Student: A tyrosine sits on a helical face of this target, among arginines and hydrophobic side chains. The protein is a putative PIN-family toxin component from Parapedobacter, possibly just one domain of it.

The target sequence is MARSHKKALVIDTNWYISATINRASRRTLYNLLSNPMYTILYCDELIEEYKAVILRDKFKKYIRLQQAKRFIELIIPILSFVKIKSDVRASRDSNDNYLLSLSKDGAADYLITGDPDLLVLKQYGQTKILTMKEFLEI

The starting 80-residue minibinder is MENEFDNFSLEQLERAIERFAEEVKSGDPDDDTVETAVFSIEAILAHLRAAGADPEALARLKRRFQEVKDLYERMQAEDQ

Folding the sequences together gives this model.
């Protein structure tokens, strides 16, 4: 029996940060972003966290900062925007609750993360929470 | 939730290609920026094709994209 509808994914902000710096992580992210069977969700809060982390990292090279800003600007057009409306407080770390809000409000099938505070939940509503390694083994 | 086709459009693809062309002509973009720009355009193309966008319009934009890539390669050769 064939199934034809797309899977909605939320990818943790740290994967975007890693892809900015690391070519192997970037290749992994690119494969997901270019797959037409996936819809990759984002929200304003995800972008703001990306920017905040890049500014707080102790990178001494000015060029890397401008490259990081260019990277995220070029990736956003491939993502699907969700305006978060839910106030989710299921995670111990309040800084991660926007990923759960994004997953809920975007009806995500998967939330892909390495964060133990999210992974401990295993699932949130319809959204399965797993690592990138686990997702790629499906 | 918005329609998947509404999030990807031929106008968006054309703007991405022309932005890439401007960057190639006016700057010296680093290799990682060029790689990401090319990837972004290819991803938008893949999504539009799967969504059933007009094949003739996609073919036209793919030709324009190839022209910009060729320009980049020629300019890189001239700079050595």
């Amino acid at each position: 029996m064939a199934r034809s509808h797309k899977k909605a994914l939320v990818i943790d902000t740290n994967w975007y940060i890693s892809a900015t710096i690391n070519r192997a992580s970037r290749r992994t992210l690119y494969n997901l972003l270019s797959n037409p069977m996936y819809t990759i969700l984002y929200c304003d809060e995800l972008i703001e966290e990306y920017k905040a982390v890049i500014l707080r990292d102790k990178f001494k090279k000015y060029i890397r900062l401008q490259q990081a800003k260019r990277f995220i600007e070029l990736i956003i057009p491939i993502l699907s925007f969700v305006k978060i409306k839910s106030d989710v407080r299921a995670s111990r770390d309040s800084n991660d609750n926007y990923l759960l809000s994004l997953s809920k409000d975007g009806a995500a099938d998967y939330l892909i993360t390495g964060d133990p505070d999210l992974l401990v939940l295993k699932q949130y509503g319809q959204t399965k929470i797993l690592t990138m390694k686990e997702f790629l083994e499906i | 939730m918005e329609n998947e086709f509404d999030n990807f459009s031929l106008e968006q693809l054309e703007r991405a290609i022309e932005r890439f062309a401007e960057e190639v002509k006016s700057g010296d973009p680093d290799d990682d920026t060029v790689e990401t720009a090319v990837f972004s355009i290819e991803a938008i193309l893949a999504h539009l094709r799967a969504a059933g966008a007009d094949p003739e319009a996609l073919a036209r934009l793919k030709r324009r994209f190839q022209e910009v890539k060729d320009l980049y390669e020629r300019m890189q050769a001239e700079d050595q």

How do they meet?

Tutor: The binder's second helix lies across that tyrosine, Y30, and the target's L74 and I78, with acidic side chains facing target R23, R26 and R70. All structures and binding changes here are computed, not measured. Each step mutates the incumbent, the best design so far.

Student: Binder loop residue D30 grazes target Q67, and A43, in the second helix, rests on target S34 and I78. How would D30E/A43I fare?

Tutor: Likely far worse than the starting design. No reliable pose emerges. Isoleucine may crowd a spot that suits alanine, but the mutations are not separated.

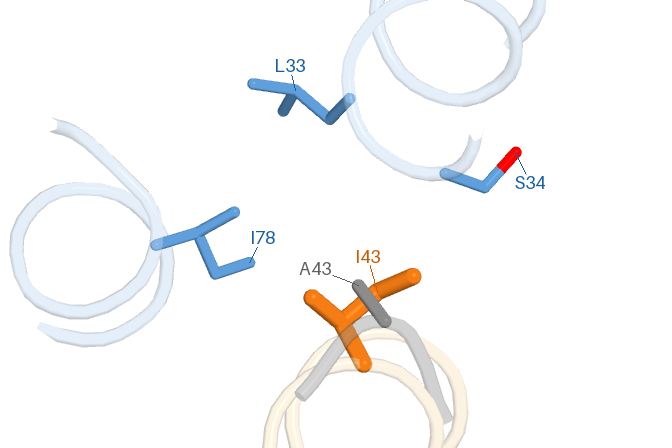
A43I beside target L33, S34 and I78, with the old side chain gray, the new one orange and target residues blue. Dashes in these pictures mark polar contacts in a single prediction; the text goes by what most predictions agree on, which may be fewer bonds.

Student: Binder Q12, in the first helix, hydrogen-bonds to the backbone of target P77. In the second, E35 pairs with target R23 and R26 and leans on Y30, while A37 touches target L74. What does Q12K/E35R/A37V do?

Tutor: It is predicted to impair binding greatly. The pose shifts: K12 only rests on P77, V37 meets target R70, and R35 finds no lasting partner. Placing arginine opposite arginines plausibly contributes.

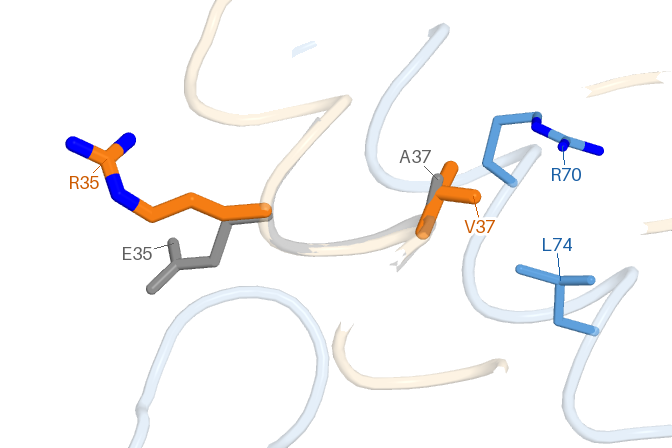
E35R and A37V with target R70 and L74, the old binder overlaid on the new pose.

Student: M1S/E4L/E35L changes that glutamate and two binder loop residues with no stable contacts. Is it worse than the incumbent?

Tutor: Yes, it is predicted to be worse. None of the new residues holds on to the target, and the binder's Q12 hydrogen bond disappears. Losing E35's salt bridges is the likeliest cause.

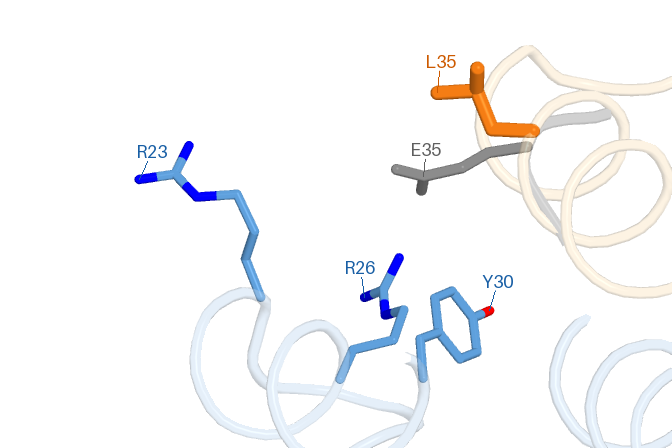
E35L with target R23, R26 and Y30.

Student: Neither the binder's loop residue F5 nor first-helix R19 keeps a target contact. What do you predict for F5Y/R19L?

Tutor: Probably stronger engagement, so this becomes the incumbent. Neither new residue makes steady contact either. Binder D6 gains a salt bridge to target K6, while binder D32 loses its hydrogen bond to target Q67. The contacts offer no clear explanation.

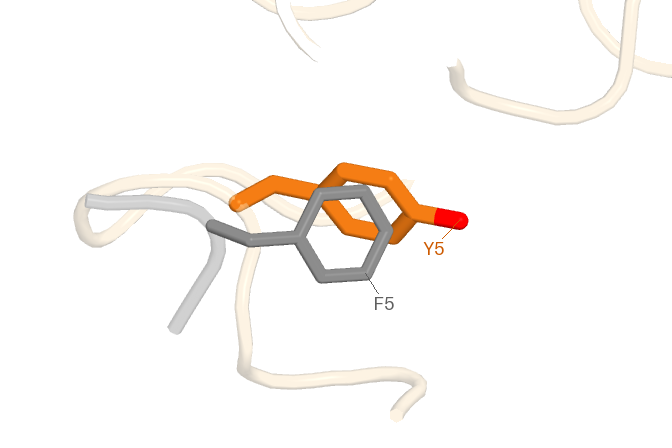
F5Y, with no target residue near enough to draw.

Student: Binder F8, in a loop, sits against target I78, and Q12 bonds to the target's P77 backbone. Does F8Y/Q12S bind more tightly?

Tutor: No, much less tightly, by prediction. Y8 hydrogen-bonds to target K6 instead of covering I78, binder D6 loses its salt bridge, and S12 hardly reaches P77. Lost hydrophobic packing and serine's short reach could both matter.

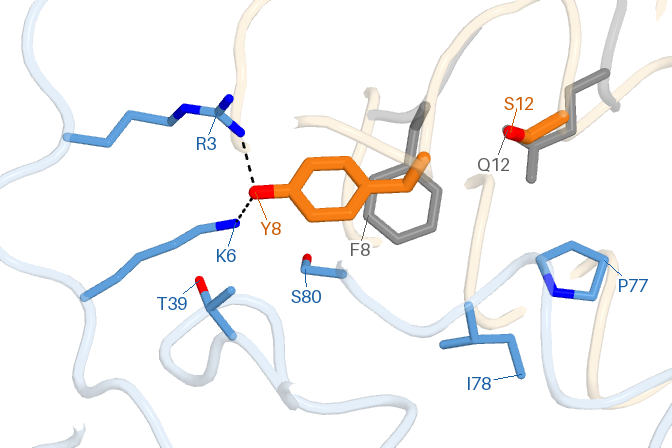
F8Y and Q12S with target residues including K6, P77 and I78.

Student: Binder A50, farther along the second helix, touches target P36. How would A50D fare?

Tutor: Likely worse than the incumbent. D50 makes no lasting contact, and several polar links elsewhere are lost. Proline's nonpolar ring presumably suits a methyl group better than a carboxylate.

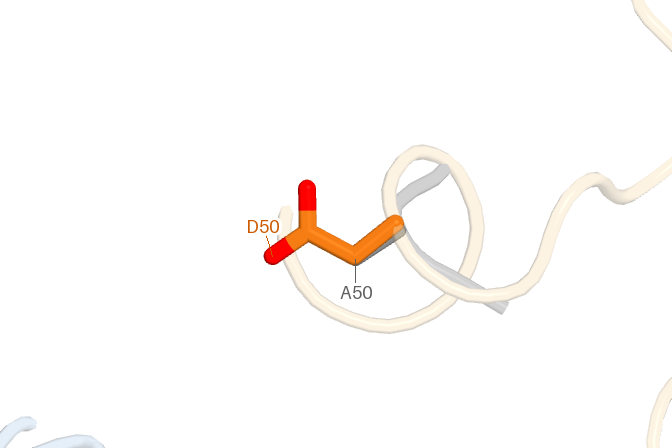
A50D, the old binder overlaid on the new pose, with no target residue near enough to draw.

Student: What does A43R do, where the binder's alanine meets target S34 and I78?

Tutor: It is expected to impair binding. R43 keeps those neighbors and hydrogen-bonds to the backbone of target L33, but binder H47 loses its own bond there and the pose shifts. The long side chain seems to be accommodated at a cost.

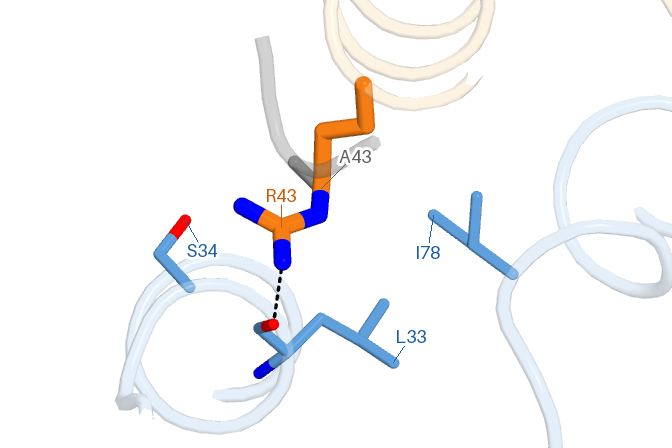
A43R with target L33, S34 and I78.

Student: A43L puts an uncharged side chain at that same spot. Is it worse than the incumbent?

Tutor: Yes, the prediction is worse. L43 touches target L33, S34 and I78, but binder H47 loses its L33 bond, and both H47 and A50 leave target P36. Bulk here probably props the helix away, consistent with the arginine and isoleucine variants.

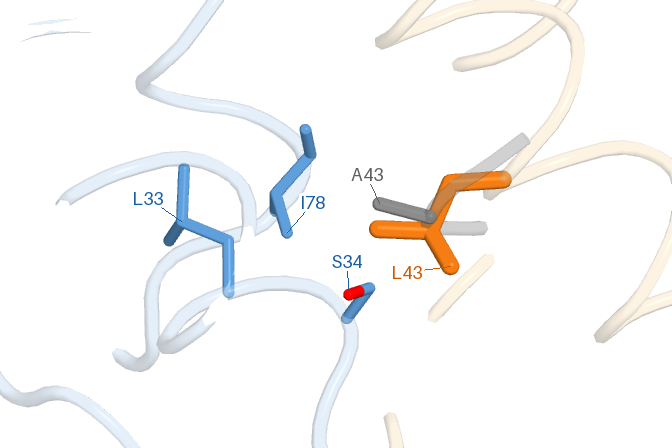
A43L with target L33, S34 and I78.

Student: Binder E23, in the first helix, forms a salt bridge with target R70, as E35 does with target R26. What follows from E23W/E35W?

Tutor: Probably much weaker engagement. W23 lies against target R70 and L74, and W35 against R26. The rings apparently fail to make up for the charge pairs, though either mutation could dominate.

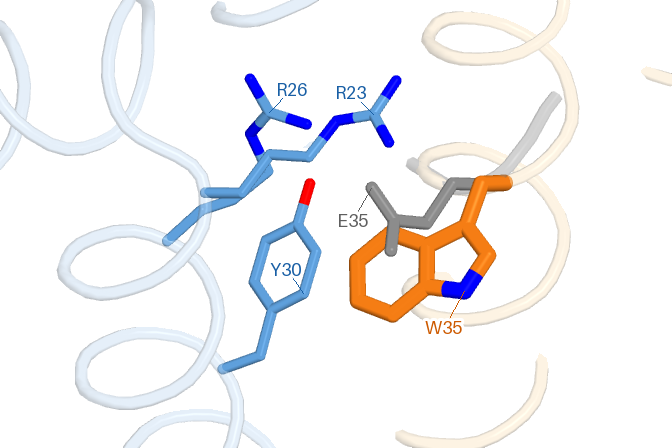
E35W with target R23, R26 and Y30.

Student: Binder F8 touches target I78, A37 touches target L74, and second-helix F39 spans target Y30, L33, S34, I75 and I78. Does F8L/A37M/F39H bind more tightly?

Tutor: No, far less tightly in the model. L8 moves to target P77, M37 stays on L74, and H39 retains only Y30. A more polar ring may suit this largely hydrophobic patch poorly, but it is not tested alone.

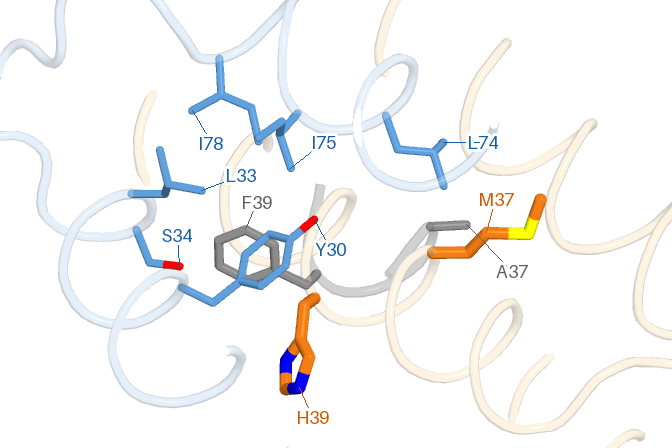
F39H and A37M with target Y30, L33, S34, L74, I75 and I78.

Student: Binder Q12 bonds to target P77, neighboring helix residue I44 just brushes it, and A43 sits on target S34 and I78. How would Q12R/A43D/I44A fare?

Tutor: Likely far worse, with no dependable pose to inspect. Burying aspartate against I78 could be costly, although the other mutations may share responsibility.

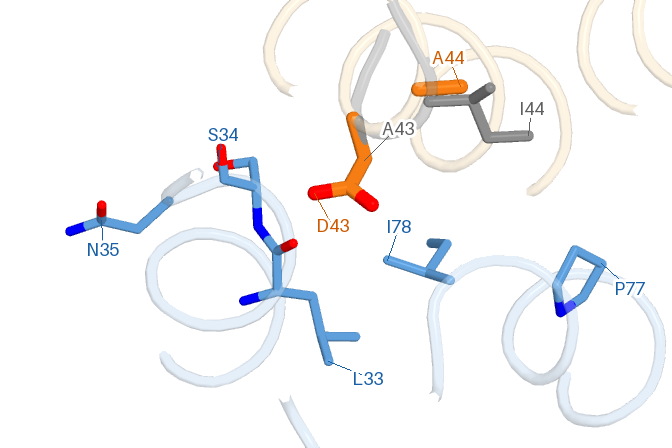
A43D and I44A, overlaid on the earlier design's pose, with target L33, S34, N35, P77 and I78.

Student: The binder's R64, in its third helix, has no regular contact with the target. What does R64K do?

Tutor: It is predicted to enhance binding and is carried forward. K64 also stays off the interface. Binder D30 gains a salt bridge to the target's own R64, and binder D32 and E35 settle against target R26, while some other contacts go. Any effect seems indirect, and the contacts don't reveal its cause.

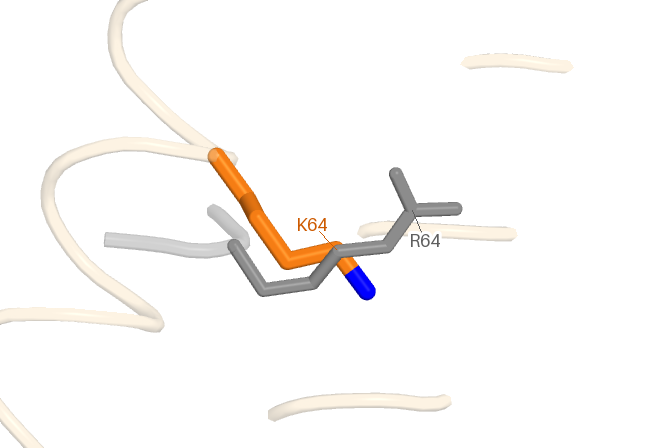
R64K on the binder, with no target residue near enough to draw.

Student: Q12L alone replaces the binder glutamine that bonds to the target's P77 backbone. Is it worse than the incumbent?

Tutor: Yes, it is predicted to be far worse. Leucine touches P77, but its side chain cannot hydrogen-bond, and the pose shifts. Glutamine's length and neutral amide may help position the binder, which also fits the lysine, serine and arginine variants.

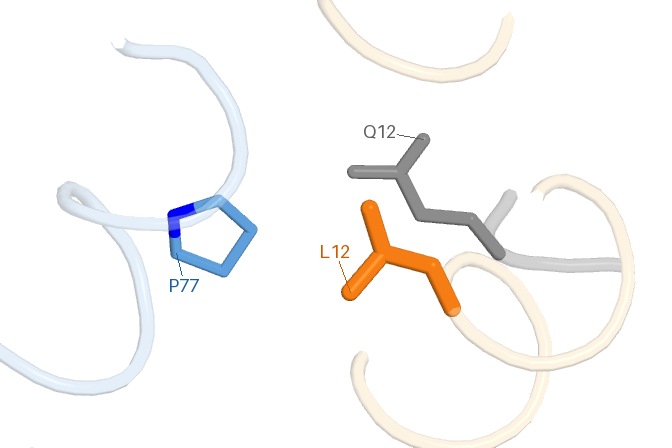
Q12L beside target P77.

Student: Binder loop residue D6 pairs with target K6. In the second helix, T36 now hydrogen-bonds to target R26 and nestles against Y30, F71 and L74, while S40 bonds to target Y30 and the L74 backbone. What do you predict for D6H/T36I/S40N?

Tutor: Probably much weaker engagement. H6 turns to target P77 and S80. I36 keeps the packing without the hydrogen bond, and N40 rests on target I78 with its predecessor's bonds gone. Small hydroxyl side chains seem well suited here, though no mutation is isolated.

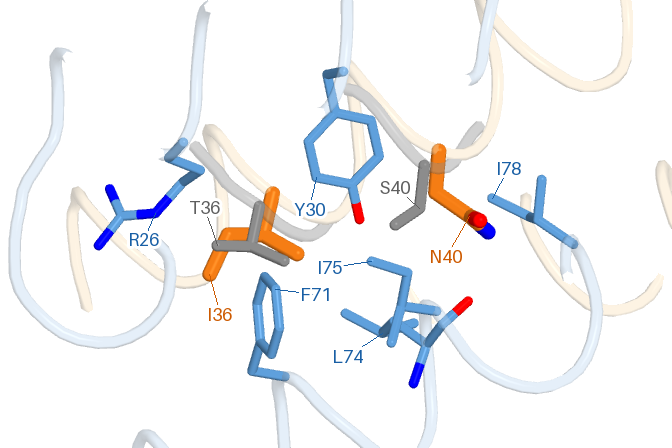
T36I and S40N with target R26, Y30, F71, L74, I75 and I78.

Student: Binder loop residue N7 skims target P77, L79 and S80. E23 pairs with and lies against target R70, and F39 now touches target R26, R27 and Y30. Does N7P/E23L/F39L bind more tightly?

Tutor: Yes, more tightly by prediction, making it the incumbent. P7 remains peripheral, L23 lies against R70, and L39 keeps R26 and Y30. Binder L19 gains packing on target E73 and L74. Hydrophobic contact may compensate for the lost salt bridge, and proline may stiffen the loop, but the credit cannot be divided.

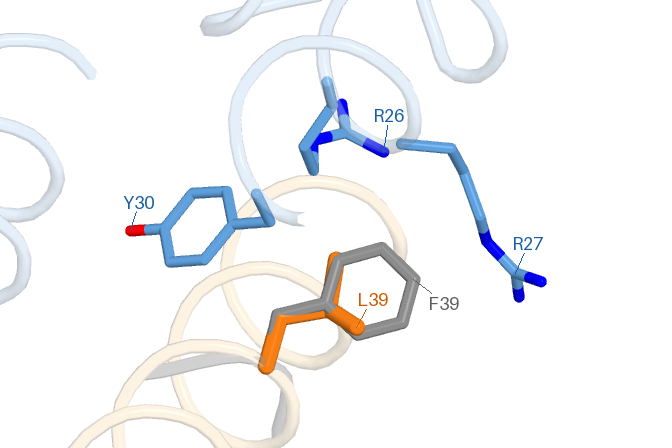
F39L with target R26, R27 and Y30.

Student: Binder E2, in a loop, has no steady partner. D30 now hydrogen-bonds to target Q67, and I44 grazes target I78. How would E2Q/D30L/I44G fare?

Tutor: Likely worse than the incumbent. L30 touches Q67 without bonding to it, and Q2 and G44 have no stable contacts. The missing hydrogen bond may matter, and glycine may loosen the helix.

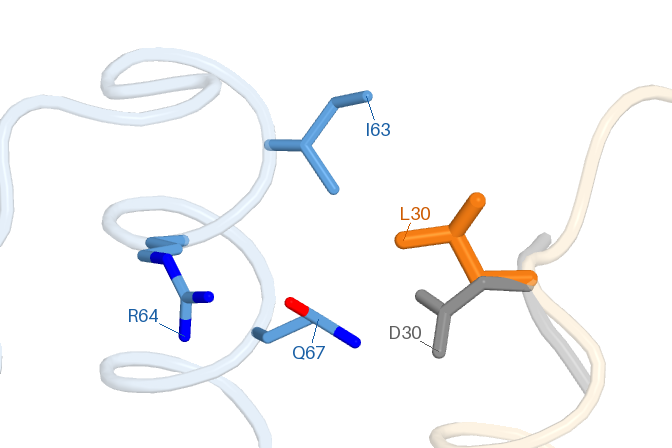
D30L with target I63, R64 and Q67.

Student: Binder T36 still bonds to target R26 amid Y30, F71 and L74. Along the helix, I44 grazes target I78, and A46 grazes target S34 and P36. What does T36D/I44M/A46M do?

Tutor: It is predicted to impair binding greatly. D36 gains a salt bridge to R26 and stays by Y30, but leaves F71 and L74. M44 meets target P77, and M46 remains marginal. Since the isoleucine variant also fared poorly, position 36 may need both threonine's hydroxyl and its methyl, though both variants carry other mutations.

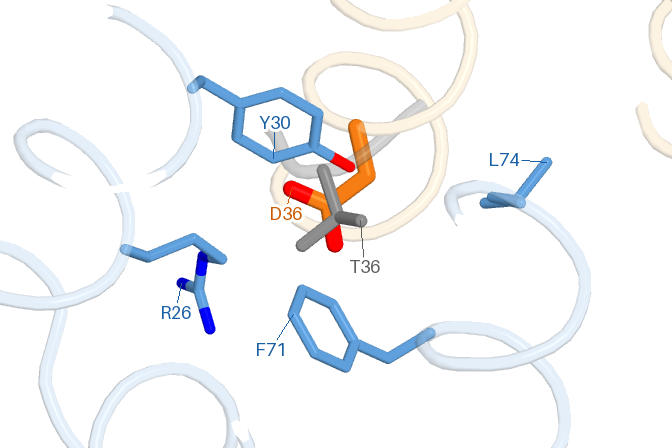
T36D with target R26, Y30, F71 and L74.

Student: Which design is best overall?

Tutor: The one carrying F5Y/N7P/R19L/E23L/F39L/R64K. Its predicted binding is far better than the start's, and its interface is modelled with confidence.

Its sequence is MENEYDPFSLEQLERAIELFAELVKSGDPDDDTVETAVLSIEAILAHLRAAGADPEALARLKRKFQEVKDLYERMQAEDQ

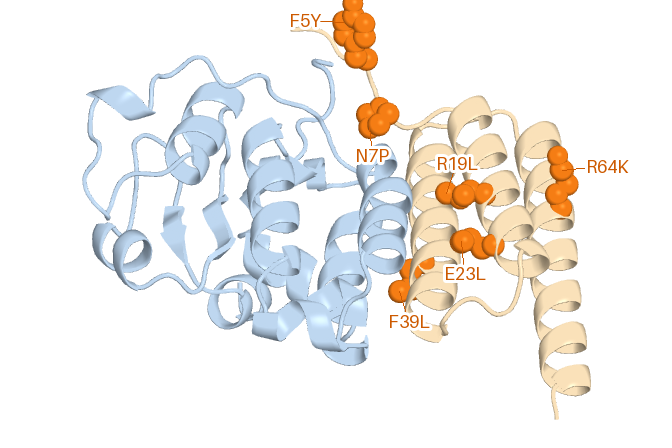
The final complex, with the target pale blue, the binder pale orange and side chains that differ from the start as orange spheres.

Student: What does this target want from a binder?

Tutor: The predictions favor a closely seated helix. Small hydroxyl residues at binder positions 36 and 40 offer hydrogen bonds around target R26, Y30 and L74. Alanines at 43 and 50 fit against target I78 and P36, with binder H47 bonding to the target's L33 backbone. Acidic binder residues D32 and E35 face the target's arginine cluster, and D30 meets target Q67.

Around this core, they favor binder F8 on target I78, and leucines at 19, 23 and 39 against target L74, R70 and Y30 respectively, though those leucines all arrive alongside other mutations. Glutamine is preferred at binder position 12, even though its hydrogen bond is not among the final model's contacts.

They disfavor bulk at 43, aspartate at 50 and leucine at 12, each tested alone. From combined mutations, they also argue against removing the acid at 35 or the hydroxyls at 36 and 40.